Editing a minibinder against an archaeal ASCH domain-containing protein

The target is an ASCH domain-containing protein from Archaea.

Target sequence: MKALSLKQPFAELILQGKKKIELRKWNTGFRGEFLIHASKIPNEKAMKEFGFDKLPCGFIVGKANLVSVKKYKNEEEHRKDKDKHLASSLWGDYGFILENAERISPIPARGSLGFWDFNLKK

Starting binder: QYVDEDELFDLNKNGDYDKFNALMKKYAKEWYGLDESSYKNMKKFKDNFIEMFGEEAFQKFLDSL

The predicted pose of the binder on its target:
């Protein structure tokens, strides 16, 4: 199954339904369900800004559907979606549109680049 | 996790290809178990690399071997 690594608190914000768009500097043809992986090292500035003290890091924490990818053409288009991506144009021009985010029991996992393969079987 | 996506994009943007290529070699070995003879022919590594960084960057990586 595919997984995508995000720094906390952005994984948690997706699971809470507050973040609907994940920003990346690369495009993808992948669509469908993927596992949300919280990377080992969080974004400490964002943890403070969003009011989080401790969150799972180095774990698969949920799943979501990648339904489409939006390419932002300029700062104005990017800013219009700030309430959904909760970030800025510095994080990339490709918005991964997410639906059906669901929390799961944390599974320890080492993260990788891009959409990476995780085996749910033991 | 020793390979950071943001670091790789910064290195590529700044033209620090020696460091970029070194990190990608480390990633290929640690995550896929690949050595230099396998990079070109391992579909998952190639496709992931090209998806994130483009074909030109992949060709430069191969040319650096």
């Amino acid at each position: 199954m595919k997984a995508l690594s995000l720094k906390q608190p952005f994984a948690e914000l997706i699971l809470q339904g507050k973040k609907k768009i994940e920003l990346r500097k690369w495009n993808t043809g992948f669509r469908g369900e993927f596992l949300i992986h919280a990377s080992k090292i969080p974004n400490e500035k964002a943890m403070k800004e969003f009011g989080f003290d401790k969150l799972p890091c180095g774990f698969i924490v949920g799943k979501a559907n990648l339904v489409s990818v939006k390419k932002y053409k300029n700062e104005e288009e990017h800013r219009k979606d700030k309430d959904k991506h909760l970030a800025s144009s510095l994080w990339g021009d490709y918005g991964f549109i997410l639906e059906n985010a669901e929390r799961i029991s944390p599974i320890p996992a080492r993260g990788s680049l891009g959409f990476w393969d995780f085996n749910l079987k033991k | 996790q020793y390979v950071d996506e943001d670091e790789l994009f910064d290195l590529n943007k700044n033209g620090d290809y020696d460091k970029f290529n070194a990190l990608m070699k480390k990633y290929a070995k640690e995550w896929y178990g690949l050595d230099e003879s396998s990079y070109k022919n391992m579909k998952k590594f190639k496709d992931n690399f090209i998806e994130m960084f483009g074909e030109e960057a992949f060709q430069k990586f191969l040319d650096s071997l």

All structures and outcomes here are computed predictions, and none has been checked by experiment.

The first step changes the binder's aspartate 4 and aspartate 6 to tyrosine, tyrosine 27 to isoleucine and tryptophan 31 to asparagine. The variant ranks lower than the start, which remains the running best. In helix 1, position 6 trades a salt bridge with target Lys7 for packing against target Lys25 and Trp91. In helix 2, Ile27 cannot keep tyrosine's hydrogen bond to target Ser112, and the small Asn31 loses tryptophan's reach to target Arg110, Gly111 and Trp116. The new packing apparently fails to repay these losses.

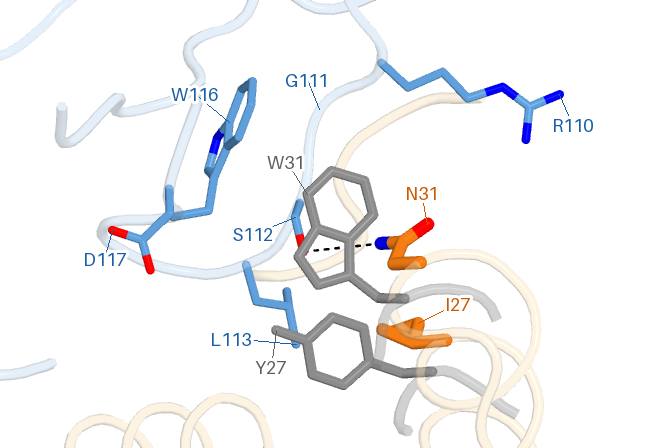
Tryptophan 31 to asparagine and tyrosine 27 to isoleucine near target Ser112 and Leu113, with old side chains gray, new ones orange and target residues blue. These views use one predicted model apiece and draw its polar contacts as dashes; the text follows the consensus of the predictions, so the two can differ.

Step two changes aspartate 6 to isoleucine, tyrosine 27 to aspartate, tryptophan 31 to glutamate and methionine 52 to tryptophan. Predicted affinity falls. The binder shifts, and Glu31 takes over the salt bridge to target Lys7. Binder positions 8, 24 and 27 all leave target Leu113, suggesting that new polar contacts are a poor substitute for covering this hydrophobic side chain.

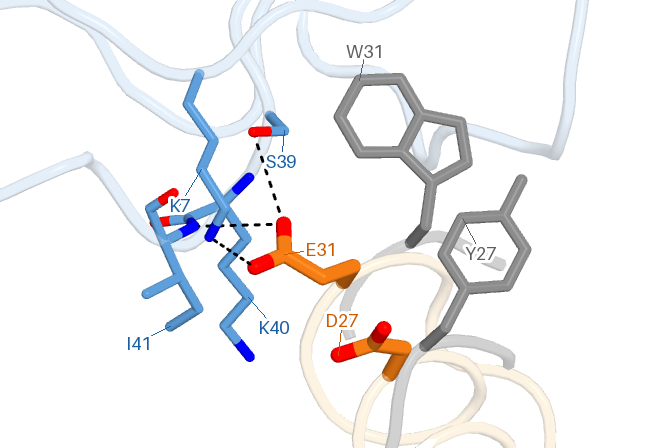
Tryptophan 31 to glutamate and tyrosine 27 to aspartate near target Lys7 and Ile41, with the old binder laid onto the new pose.

Next come aspartate 4 to alanine and phenylalanine 9 to methionine. This pair ranks far lower, with no reliable bound arrangement. Asp4 only grazes the target beforehand, whereas Phe9 lies against target Lys25 and Trp26. Losing that flat ring is the likelier cause, though the edits are not separated.

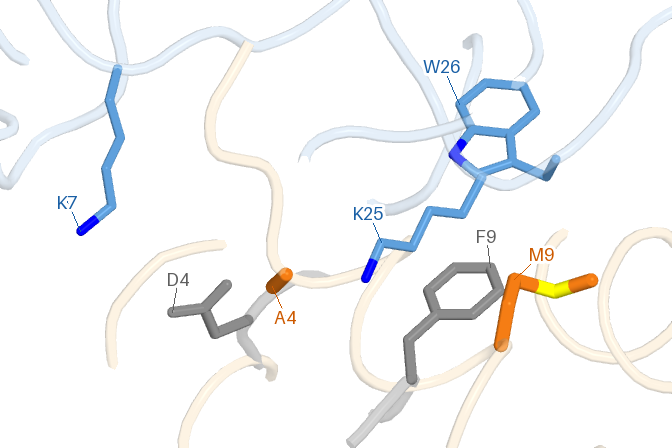
Phenylalanine 9 to methionine and aspartate 4 to alanine, with target Lys7, Lys25 and Trp26.

Step four changes glutamate 30 to aspartate and glutamine 59 to lysine. Predicted affinity rises, and both edits enter the running best. Neither original residue holds a lasting target contact. Asp30, in helix 2, now brushes target Arg110, while Lys59 in helix 5 stays out of the interface. Binder Tyr2 also gains packing against target Gly111, but these small differences do not clearly explain the gain.

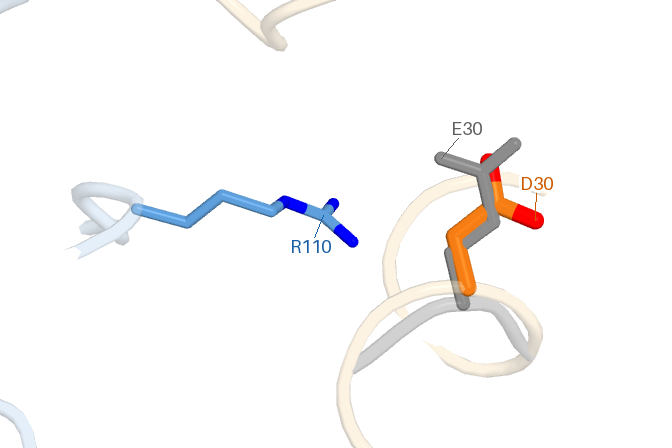
Glutamate 30 to aspartate beside target Arg110.

Step five combines glutamate 5 to arginine, leucine 8 to alanine, phenylalanine 9 to asparagine and lysine 44 to tyrosine. It ranks far lower and cannot be placed with confidence. In the running best, Glu5 pairs with target Arg24 and Lys44 with target Asp117. The edits remove both charge matches and strip hydrophobic bulk from helix 1, and Arg5 may also repel the target's arginine.

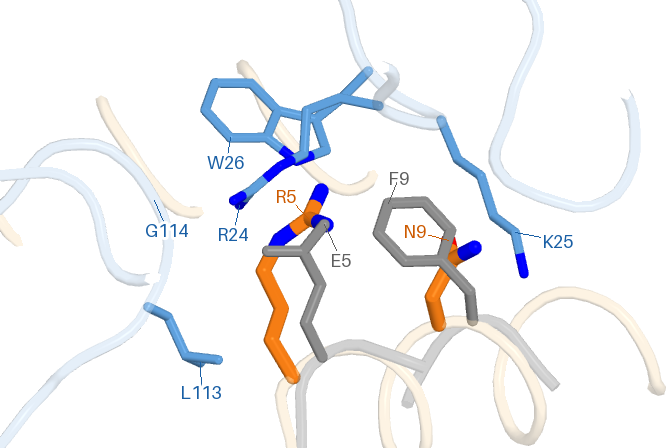
Glutamate 5 to arginine and phenylalanine 9 to asparagine, laid onto the earlier pose near target Arg24, Lys25 and Trp26.

With valine 3 to tyrosine, tyrosine 27 to isoleucine and lysine 44 to asparagine, predicted affinity falls sharply. Binder positions 3, 24 and 27 lose their packing against target Leu113, and neutral Asn44 cannot keep the salt bridge to target Asp117. Both the loosened hydrophobic cluster and the missing charge pair could contribute.

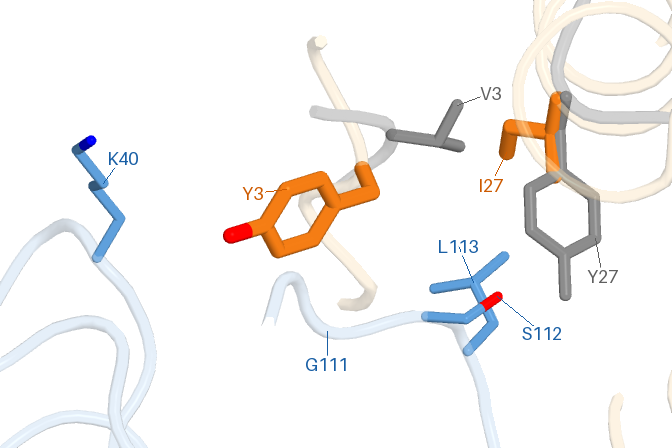
Valine 3 to tyrosine and tyrosine 27 to isoleucine around target Gly111, Ser112 and Leu113.

Step seven changes valine 3 to tyrosine, phenylalanine 9 to valine and tyrosine 27 to valine. The result ranks far below the running best. Tyr3 only skims target Leu113, Val9 no longer reaches target Trp26, and binder positions 27 and 31 lose their hydrogen bonds to target Ser112. A new salt bridge from binder Asp10 to target Lys25 does not rescue the design.

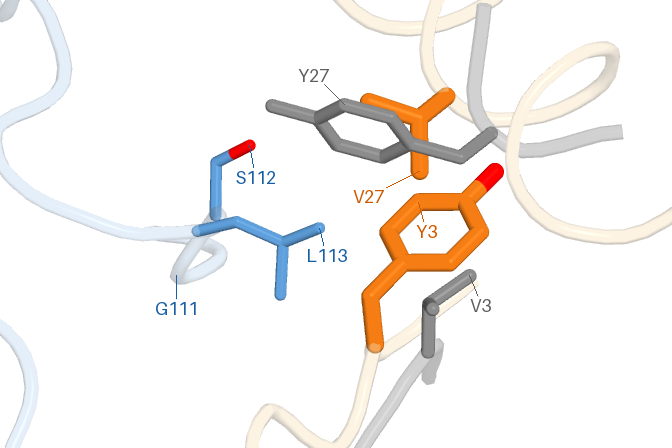
Tyrosine 27 to valine and valine 3 to tyrosine, with target Gly111, Ser112 and Leu113.

The next step changes tyrosine 2 to isoleucine, phenylalanine 9 to leucine, tyrosine 27 to serine and tryptophan 31 to phenylalanine. Predicted affinity falls steeply. Each edit shrinks an aromatic side chain: Ile2 gives up target Lys40, Leu9 misses target Trp26, Ser27 hardly reaches target Leu113, and Phe31 loses target Arg110 and Gly111. Together, the smaller residues probably cover too little surface.

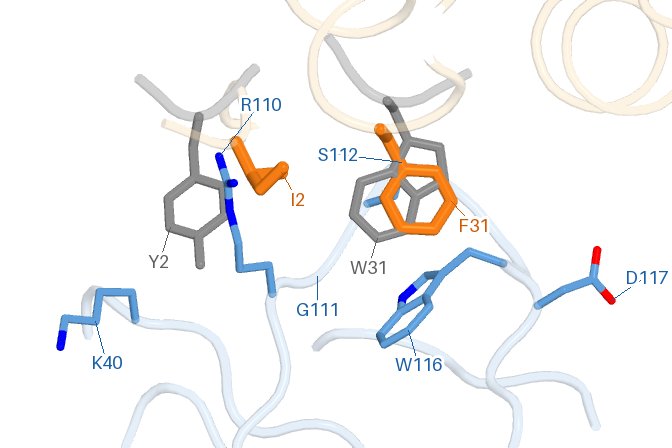
Tryptophan 31 to phenylalanine and tyrosine 2 to isoleucine near target Lys40, Arg110, Ser112 and Trp116.

Step nine brings phenylalanine 9 to alanine, tryptophan 31 to tyrosine, asparagine 48 to isoleucine and methionine 52 to lysine. It ranks far lower and yields no dependable complex. Before the edits, Met52 in helix 4 rests against target Trp26 and Leu113. Lysine would bring a charge to that nonpolar patch just as Ala9 removes another of the tryptophan's packing partners.

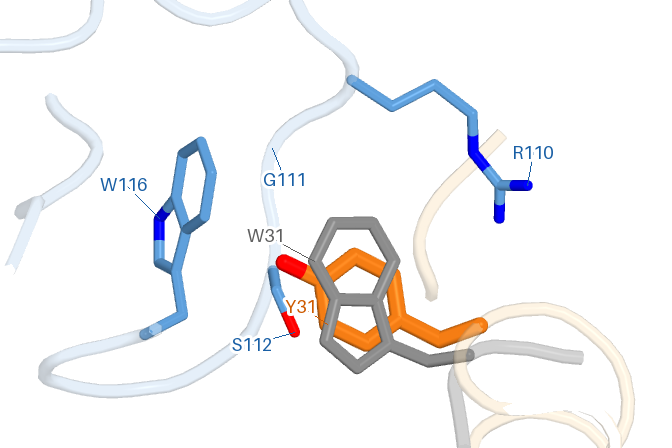
Tryptophan 31 to tyrosine, laid onto the earlier pose beside target Arg110, Ser112 and Trp116.

Changing tyrosine 2 to leucine, valine 3 to isoleucine and leucine 8 to tryptophan brings a large fall in predicted affinity. The binder's placement becomes uncertain, so only the old contacts offer clues. Val3 and Leu8 both touch target Leu113, and enlarging them together may crowd it. The ring of Tyr2, which lies against target Lys40 and Gly111, is also gone.

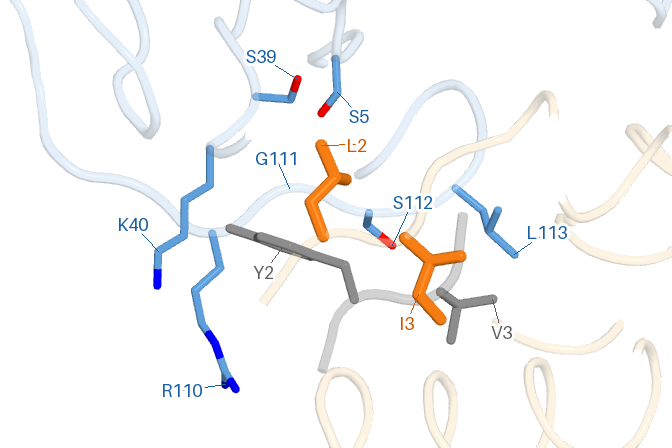
Tyrosine 2 to leucine and valine 3 to isoleucine near target Lys40, Gly111 and Leu113.

Step eleven changes aspartate 4 to proline, lysine 44 to glutamine, asparagine 48 to serine and methionine 52 to arginine. The variant ranks far lower, without a trustworthy pose. In the running best, Asp4 now forms a salt bridge with target Lys7, Lys44 pairs with target Asp117, and Asn48 hydrogen-bonds to the backbone of target Leu113. Losing the charge pairs plausibly hurts, as may a charged residue at the hydrophobic site of Met52.

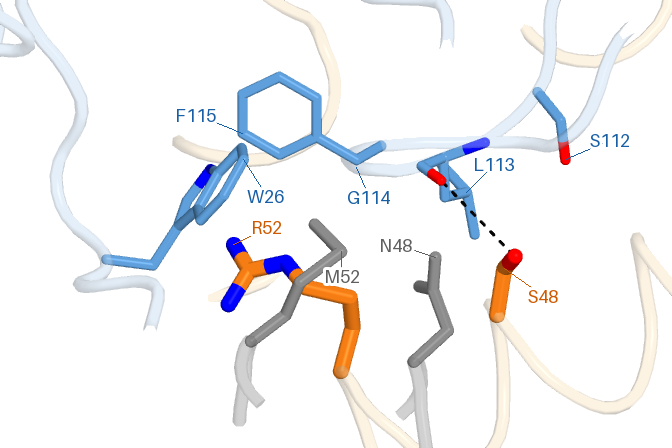
Methionine 52 to arginine and asparagine 48 to serine near target Trp26, Leu113 and Gly114.

Step twelve changes aspartate 18 to glutamate, tryptophan 31 to arginine, asparagine 48 to leucine and leucine 62 to isoleucine. The variant ranks higher and becomes the running best. Arg31 keeps the hydrogen bond to target Ser112 but gives up tryptophan's broad packing. Leu48 exchanges a backbone hydrogen bond for nonpolar contact with target Leu113. At the binder's N-terminus, Gln1 settles against target Gly111, while Tyr2 forms a backbone-to-backbone hydrogen bond with that glycine and touches target Ser112. Positions 18 and 62 stay outside the interface. Better cover for the target's leucine or a better seated terminus could explain the gain, but no edit is isolated.

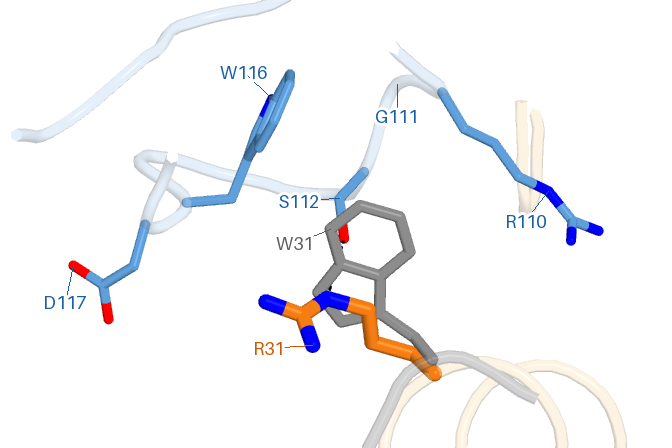
Tryptophan 31 to arginine with target Arg110, Gly111, Ser112 and Trp116.

Next are asparagine 12 to leucine, asparagine 21 to tyrosine and leucine 34 to isoleucine. Predicted affinity rises, and all three are carried forward. They sit in helix 1, helix 2 and a loop, respectively, and none steadily touches the target before or after. Contacts therefore do not explain the result. An effect on the binder's own fold is possible, since leucine generally suits a helix better than asparagine does.

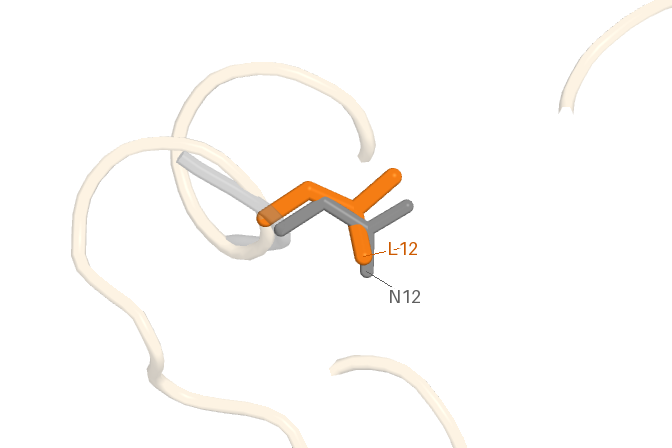
Asparagine 12 to leucine, with no target residue close enough to draw.

Step fourteen pairs tyrosine 2 to asparagine with phenylalanine 9 to glutamate. It ranks far lower, and no convincing bound pose emerges. Tyr2 in the running best lies against target Arg110 and Ser112, and Phe9 against target Lys25 and Trp26. Glutamate might seem a good partner for that lysine, but it cannot supply a ring's nonpolar surface, which may matter more here.

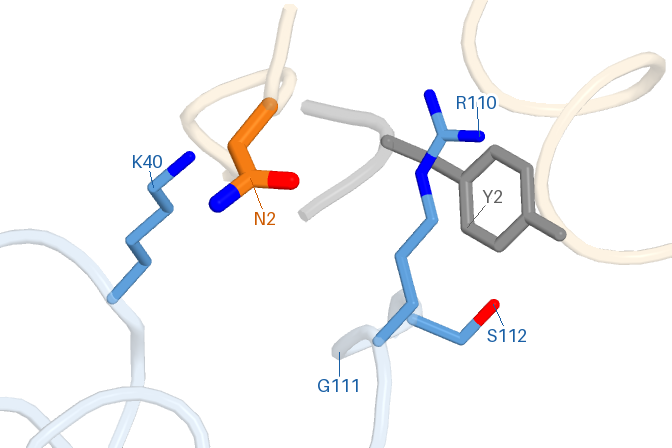
Tyrosine 2 to asparagine, laid onto the earlier pose near target Arg110, Gly111 and Ser112.

After valine 3 to phenylalanine and glutamate 5 to threonine, predicted affinity falls a long way. Phe3 still meets target Leu113, but short, neutral Thr5 loses the salt bridge to target Arg24 and the hydrogen bond to target Trp26. Binder Gln1 and Tyr2 also let go of target Gly111, perhaps because their larger neighbor displaces the loop.

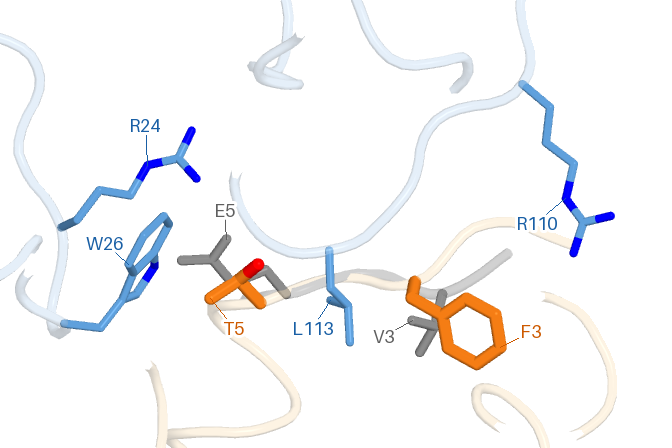
Glutamate 5 to threonine and valine 3 to phenylalanine near target Arg24, Trp26 and Leu113.

Step sixteen changes valine 3 to aspartate and phenylalanine 9 to isoleucine. The design ranks far lower. Its pose shifts, with Asp3 leaving target Leu113 for a salt bridge to target Lys7. Binder Tyr2 loses its hold on target residues 110 to 112, and Ile9 keeps target Lys25 but misses Trp26. The new charge pair seems worth less than the contacts surrendered.

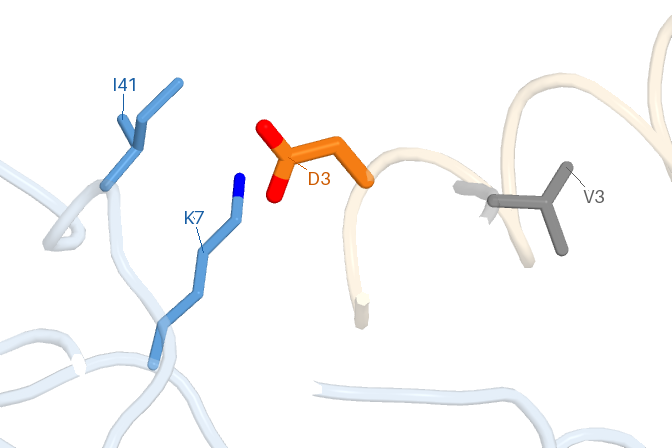
Valine 3 to aspartate near target Lys7 and Ile41, with the old binder laid onto the new pose.

Step seventeen combines valine 3 to tryptophan, glutamate 5 to tyrosine, leucine 8 to phenylalanine and phenylalanine 9 to glutamine. Predicted affinity falls sharply. Trp3 and Phe8 still contact target Leu113, but Tyr5 loses the polar bonds to target Arg24 and Trp26, and Gln9 makes no lasting contact. Binder Tyr2 loses its backbone bond to target Gly111. Gains elsewhere, including a salt bridge from binder Asp30 to target Arg110, appear insufficient.

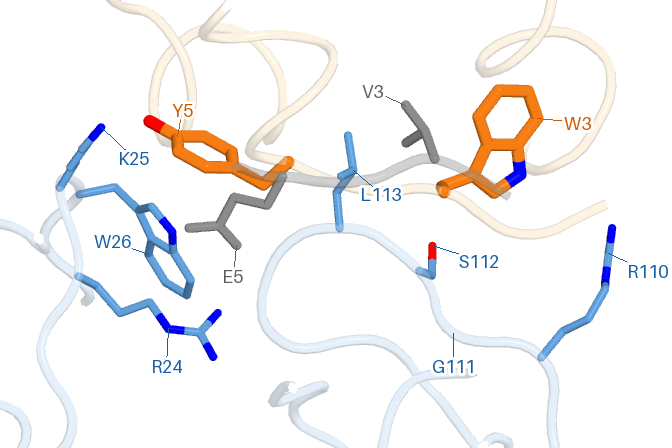
Glutamate 5 to tyrosine and valine 3 to tryptophan near target Arg24, Trp26 and Leu113.

The overall best is the design from step thirteen, carrying Leu12, Glu18, Tyr21, Asp30, Arg31, Ile34, Leu48, Lys59 and Ile62. It ranks far higher than the start, and its interface is predicted with confidence.

Final binder: QYVDEDELFDLLKNGDYEKFYALMKKYAKDRYGIDESSYKNMKKFKDLFIEMFGEEAFKKFIDSL

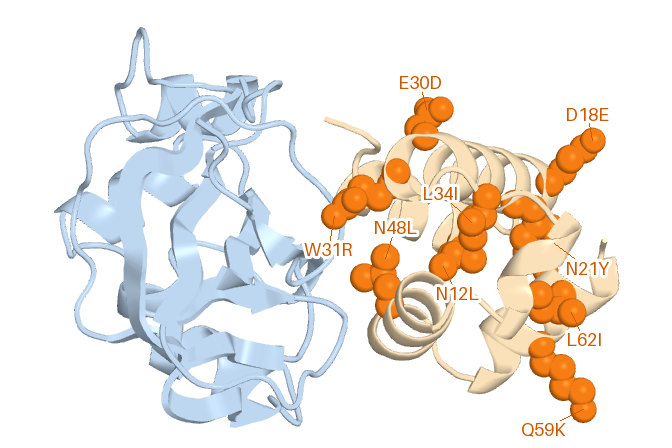
The whole final complex, with the target pale blue, the binder pale orange and side chains that differ from the start as orange spheres.

The predictions favor a binder that surrounds target Leu113 with nonpolar surface, here from Val3, Leu8, Met24, Tyr27, Leu48 and Met52, and covers target Trp26 with Glu5, Phe9, Glu51 and Met52. Around these patches they favor matched charges: binder Glu5 with target Arg24, binder Asp4 and Asp6 with target Lys7, and binder Lys44 with target Asp117. Hydrogen bonds complete the fit, from the backbone of binder Tyr2 to target Gly111, binder Arg31 to target Ser112, and binder Glu51 to target Thr28.

The predictions argue against replacing the binder's rings at positions 2, 9 and 27, enlarging Val3 or Leu8, putting a charge at positions 3 or 52, or removing the acid at position 5. They leave room for change at positions 31 and 48 and away from the interface. Because every step combines edits, these preferences are inferred from recurring patterns, and none is established for a single residue.